An arginine on a helix of the target, met by an asparagine, a phenylalanine and an aspartate from the binder, is the landmark of this site. The target is a core-binding (CB) domain-containing protein from Candidatus Thorarchaeota, and the binder is a 120-residue nanobody. All complexes here are computed models, and the binding outcomes drawn from them are predictions, not measurements.

Target sequence: MEEKEFVAFMKKERKSDSTIAACLNDIMEFETYLEQKGTSLVKAIPSDLESFAQDYKNKKRTSKLMWTLSHFFEFIDNKELLFTARKIRKGKIKATRKPFKIKDFRGINSEHAIKLAEIGIDNVAKMLEVGKTSEMRLKLSKQTGLNIKIIEEIVKLSDLARIQGLKGIRARLYYNAGFDFLEKLRQTSPEELLQITREFVERTGFDGIAPLPKEAKGAIEAAKKLPDIIEW

Starting nanobody: EVQLVESGGGLVQAGGSLRLSCAASGFTLSNLVSTWYRQAPGKEREWVAAIMPNDYTSYADSVKGRFTISRDNSKNTVYLQMNSLKPEDTAVYYCNVFRPPPRRSDFDYWGQGTQVTVSS

Predicted structure:
């Protein structure tokens, strides 16, 4: 839709007419793919980009597509998609990786997960995209009939799940122990995190073990590296 | 003024059911962790079940599938529904509430207990 403005952007970047024409074709291919999946270029999320890359299986073609889409995401100032495209191109994210399912978090009410899945929100990537702002979370609450606090909990669990190894029961452990925001993990020490989570497991009988020292340190380090993507 | 009062204990035959209540006054349960413990004669106090402010529940292995903890915030009361009772469940049952992590105080209160006796 902003083809003329994108062309002008690419010309300012000193790209040839033939390069720009190839980029427009690549963007059209991605847009067509998204439409077949029931979404759009403006609604695209990282998992859509990862799925698109998977379907191409050709490493050279995938690399060129990600190069093109990086320029487009830079043009529209979509930092999350830009970051994802660059990581796929560098091979730091496997193109076949499936997003974690919301229903697989420990302690999730199955009826709540079903209501979200009915409107297309069945994984953490979708949840993070549609739950970014207070206004968006309120819309989800109205659409699903779920209390806003249930929506907030699932968004927080999904945000924690961006940390490798912090999914399912581990996400529930950190959440219930009071580490329900990434910022709380960034601000704590490994020693404090271990003490709090051990006390939590002991006092509540939580059916998972407290974090090990290396796990706690790794979770804090990962939280410090992740960008904030949710507005509270 | 802060009080936790357990009720609903008594004598019941094996296979029977009881519902324990723990009514709180002087404070609100909704933001606290509520737990049940039990102590049989000659044994150490044993954790039984817990319910978090977000309604997440946990149970000791010995009671899973038989006991259900719940909370009614409008009545400021936590419950323990005990089904399929066994003689081994005979104990004094205690209600405990405490502030979940991160803690800012030593808010940690216990009831006086209610006797549950399961006869064979």

Numbering runs sequentially along each chain, not by an antibody scheme. The arginine is target R203, met by N96, F98 and D108 of the binder's CDR3. Each step mutates the parent sequence, meaning the best design up to that point.

The P102S variant is assessed first, and the predicted effect is inconsequential. In CDR3, the proline only grazes target G178, whereas serine hydrogen-bonds to target E199. Hydrogen bonds also shift elsewhere in the interface, with no net benefit, so the parent sequence stands.

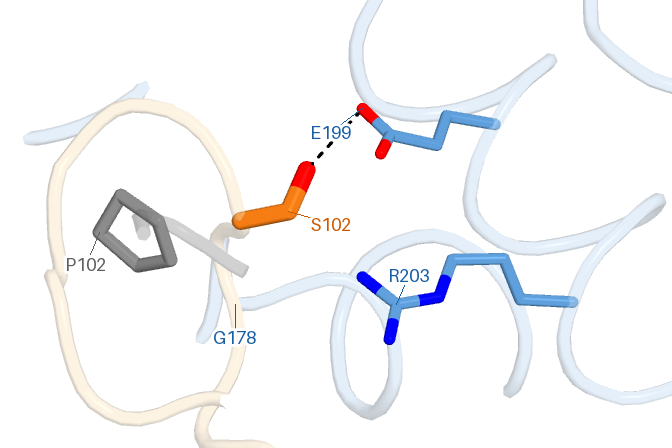
P102S beside target G178, E199 and R203, with the old side chain in gray, the new one in orange and target residues in blue. Throughout, dashed lines are the polar contacts of just the one model drawn; the description keeps to bonds found in a majority of the models.

Probably, S58G leaves the binder holding the target less tightly. This CDR2 serine lightly touches target T204, G205 and F206, and glycine reaches only the first two. Binder W47 and P102 pick up contacts, but the lost side chain or a looser backbone may cost more. Serine stays.

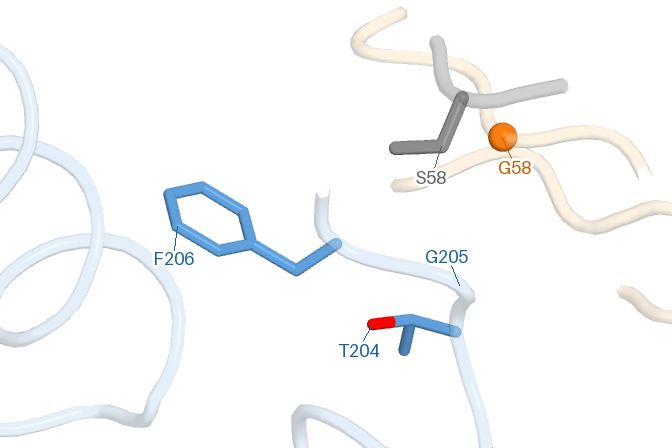
S58G next to target T204, G205 and F206.

The predicted affinity of N96D, set against the parent sequence, comes out even. The hydrogen bond from this CDR3 position to target R203 becomes a salt bridge. Binder D108 already pairs with that arginine, so a second negative charge perhaps adds little, and the mutation is not kept.

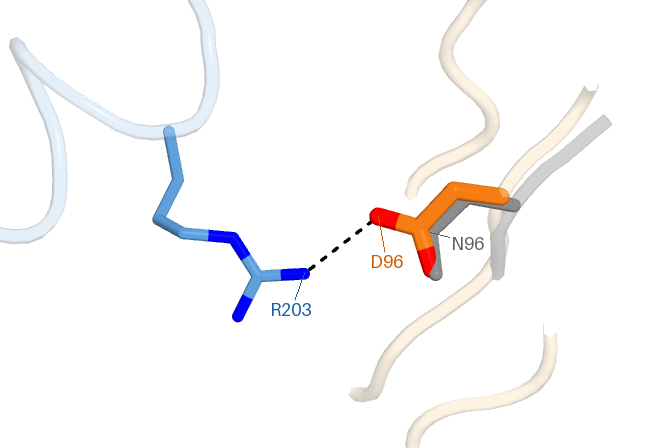
N96D with target R203.

In silico, F98D should lower affinity sharply. The CDR3 phenylalanine lies against target R203, and with aspartate the binder can no longer be placed reliably on the target. Although an acid might seem a natural partner for arginine, the ring's broad surface appears to matter more. F98 remains.

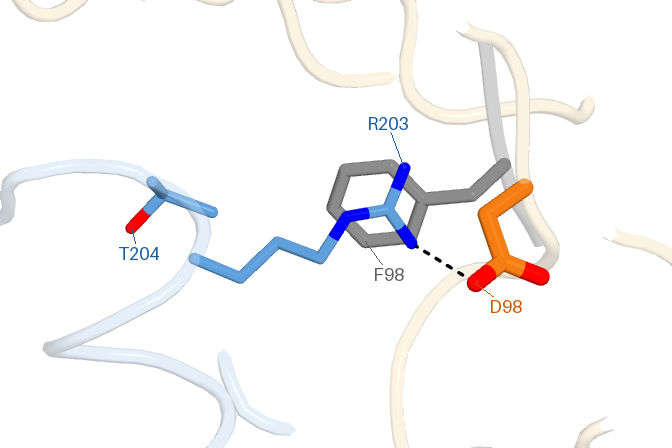
F98D near target R203 and T204.

Introduce N54G and what you get is an improvement in predicted binding. The CDR2 asparagine gives up a hydrogen bond to target N176, and glycine merely brushes target G107, E153 and R172. Its neighbours gain, however: binder M52 reaches target T204 and F206, and the backbone of binder P53 hydrogen-bonds to target R172. Glycine may let the loop settle closer, and N54G enters the parent sequence.

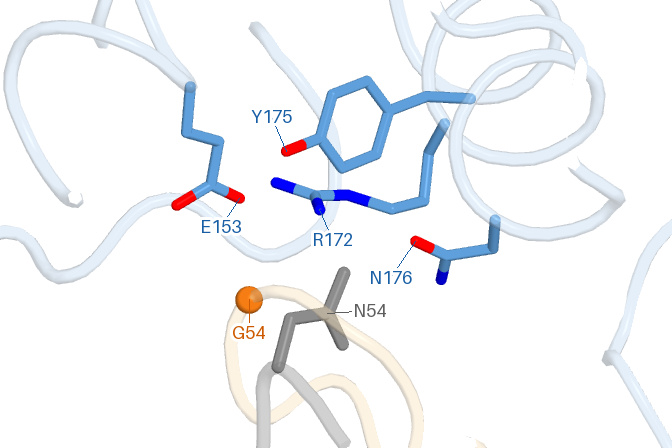
N54G among target E153, R172, Y175 and N176.

For P53S, the computed verdict is detrimental. The CDR2 proline rests on target Y175 and N176 while its backbone bonds to target R172; serine makes only glancing contact with all three. A small polar side chain seems to cover this patch poorly, and the mutation is dropped.

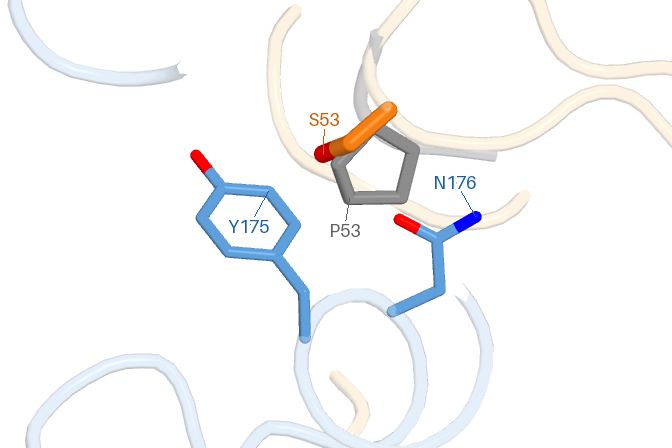
P53S facing target Y175 and N176.

P100V is expected to leave the binder holding on about as tightly as before. In CDR3, proline contacts target N176 and A177, while valine contacts target A177, G178 and F200. Binder P53 meanwhile loses its hold on target R172 and N176. The gains and losses plausibly cancel, and the parent sequence is unchanged.

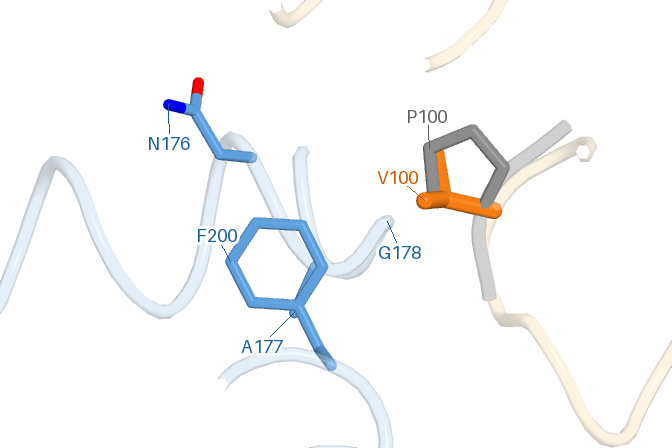
P100V with target N176, A177, G178 and F200.

Set against the parent sequence, P53L comes out ahead in modelled affinity. Leucine still lies against target Y175 and N176, though the backbone bond to target R172 disappears and binder P100 leaves target N176. The contacts alone do not explain the gain; a larger nonpolar side chain may cover the tyrosine better. P53L is carried forward with N54G.

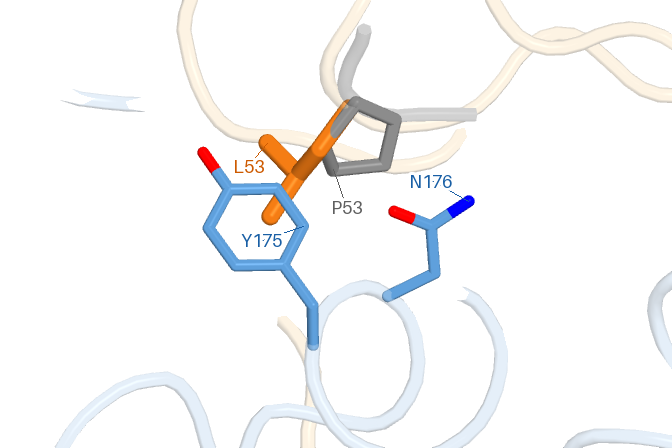
P53L facing target Y175 and N176.

By computation, Y56W should weaken binding greatly. The CDR2 tyrosine sits among target R106, G107, R172 and F206, but tryptophan keeps only R106 and G107. The bulkier ring apparently cannot fit the same way, and a new contact between binder S58 and target G205 does not compensate. Tyrosine is retained.

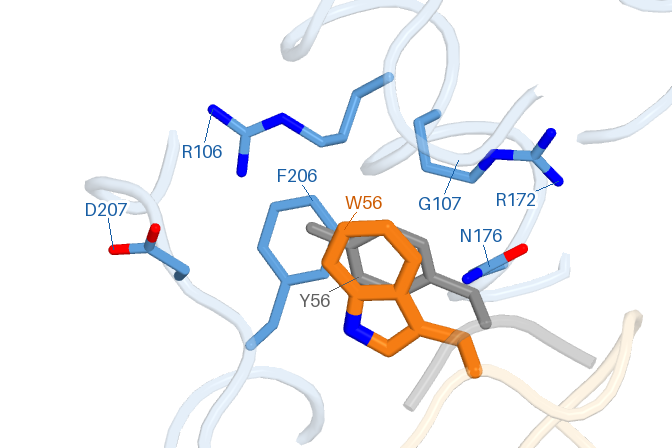
Y56W amid target R106, G107, R172 and F206.

Introducing R104G brings no real shift in predicted binding. The CDR3 arginine hydrogen-bonds to target T188, forms a salt bridge with E192 and leans on I196, while glycine has no lasting contact. Binder P102 gains contacts with target G178, F179 and K184, which may offset this and some packing lost elsewhere. The parent sequence keeps R104.

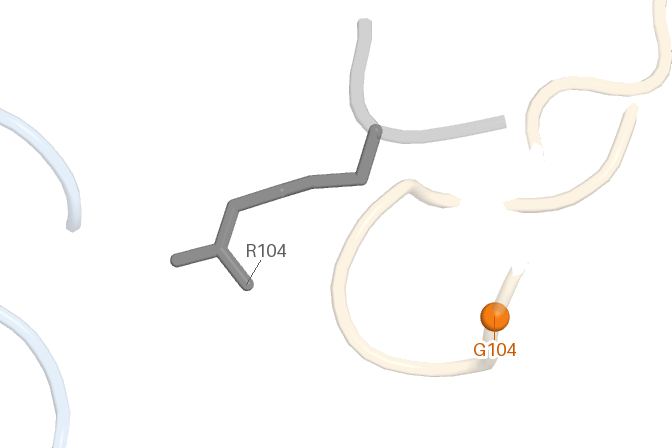
R104G, with the old binder laid onto the new pose and no target residue near enough to draw.

G54F is judged detrimental in the model. Where glycine hardly meets the target, phenylalanine presses against target E153 and Y175. Added contact does not help here, possibly because the CDR2 turn needs glycine's small size or backbone freedom, and the mutation is set aside.

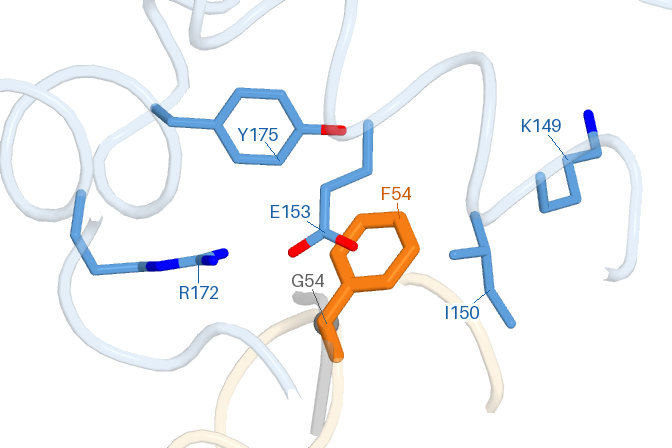
G54F near target I150, E153, R172 and Y175.

G54Y, the prediction suggests, leaves the binder attached less tightly. Tyrosine lies against target E153 in place of glycine's faint contacts. With asparagine and both aromatics trailing glycine, this position seems best without a side chain, and G54 stays.

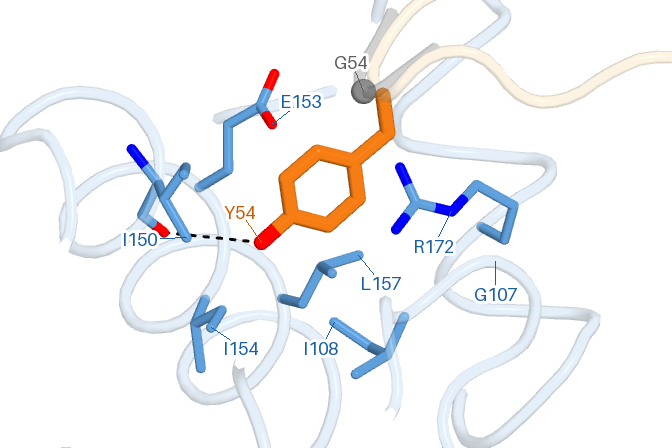
G54Y near target G107, I150, E153 and R172.

The computed affinity of Y56R comes out far behind that of the parent sequence. The tyrosine spans target R106, G107, R172 and F206, whereas the arginine variant yields no dependable binding arrangement. Losing the ring and placing a positive charge near two target arginines are both plausible causes. The mutation is discarded.

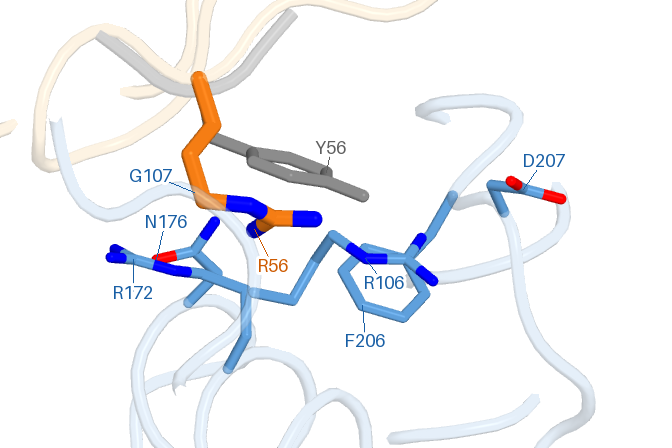
Y56R laid onto the earlier design's pose, with target R106, G107, R172 and F206.

In silico, P102L should raise affinity for the target. In the current parent sequence, this CDR3 proline contacts target I196, E199 and F200; leucine keeps the last two and trades I196 for R203. Binder P100 and P101 gain packing against target G178 and F179 respectively, while binder R103 and R104 lose some. Leucine's nonpolar reach likely suits this helix face, and P102L joins P53L/N54G.

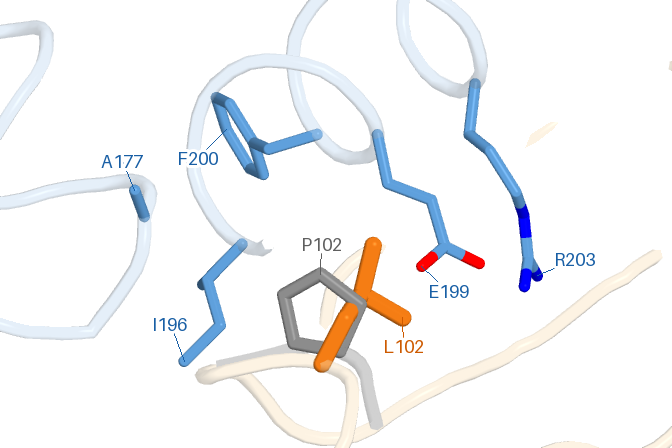
P102L against target I196, E199, F200 and R203.

Introduce L102D and the result is a decline in predicted binding. Aspartate forms a salt bridge with target R203, but it gives up leucine's packing and sits close to the like charge of target E199. Binder R103 also switches its salt bridge from target E199 to E192. Repulsion and lost packing presumably outweigh the new pairing, so leucine stays.

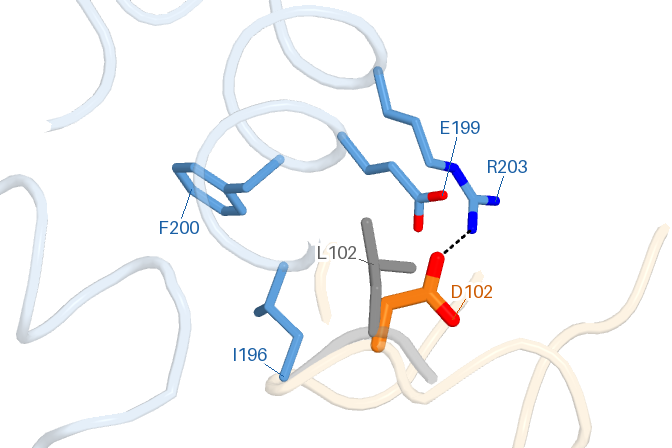
L102D beside target E199, F200 and R203.

The modelled verdict on P101L is strongly detrimental. This CDR3 proline nestles against target G178, F179 and I196, while leucine only skims target A177 and I196. Binder F98 loses target F200 and binder L102 loses target E199, suggesting that the rigid proline also shapes the loop for its neighbours. P101 is kept.

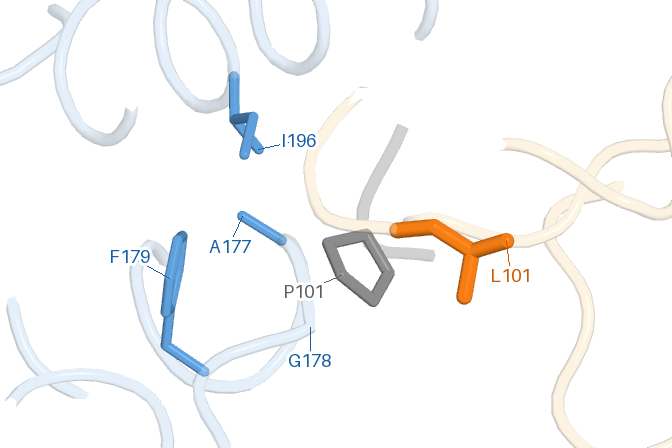
P101L with target A177, G178, F179 and I196.

Probably, M52L leaves the binder with a weaker predicted grip. The CDR2 methionine touches target N176, F200, T204 and F206. Leucine misses F206, and binder L53 loses target N176. The longer, unbranched methionine seems better able to reach across this patch, and it stays.

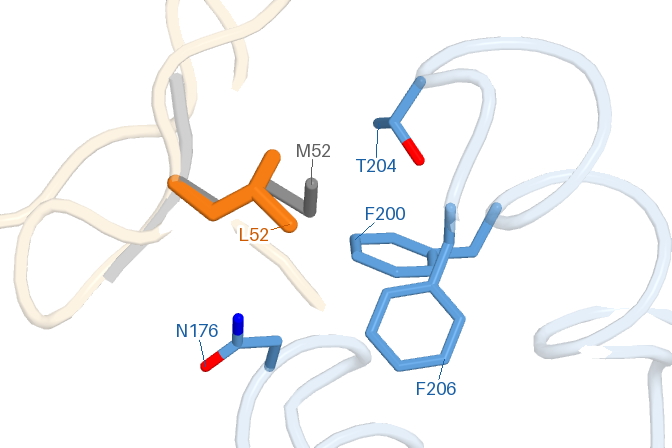
M52L among target N176, F200, T204 and F206.

The best design overall is P53L/N54G/P102L, which is predicted to bind far better than the start and has a confidently modelled interface.

Final sequence: EVQLVESGGGLVQAGGSLRLSCAASGFTLSNLVSTWYRQAPGKEREWVAAIMLGDYTSYADSVKGRFTISRDNSKNTVYLQMNSLKPEDTAVYYCNVFRPPLRRSDFDYWGQGTQVTVSS

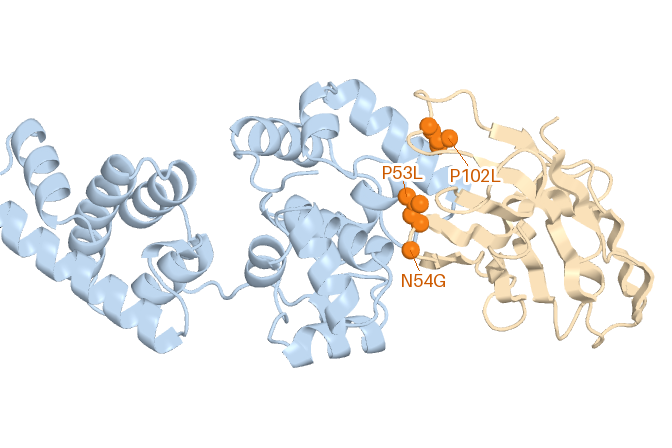
The whole final complex, with the target in pale blue, the binder in pale orange and the side chains changed by P53L/N54G/P102L as orange spheres.

The predictions favor a binder that surrounds target R203 with both packing and polar contacts: an aromatic ring at binder position 98, leucine at 102, asparagine or aspartate at 96, and the salt bridge from D108. Proline at binder position 101 holds CDR3 against target G178, F179 and I196, while positions 100 and 104 tolerate the changes tried. Binder Y37, W47 and A50 add contacts along target R203 to G205, though they, like D108, are untested.

In the binder's CDR2, the predictions favor flexible methionine at 52, nonpolar leucine at 53, glycine at 54, tyrosine at 56 and serine at 58, which in the final model hydrogen-bonds to the backbone of target T204. They argue against aspartate at 98 or 102 despite the nearby target arginine, serine at 53 and aromatic bulk at 54. The largest predicted losses come from replacing binder Y56, F98 or P101, making these the side chains most worth preserving.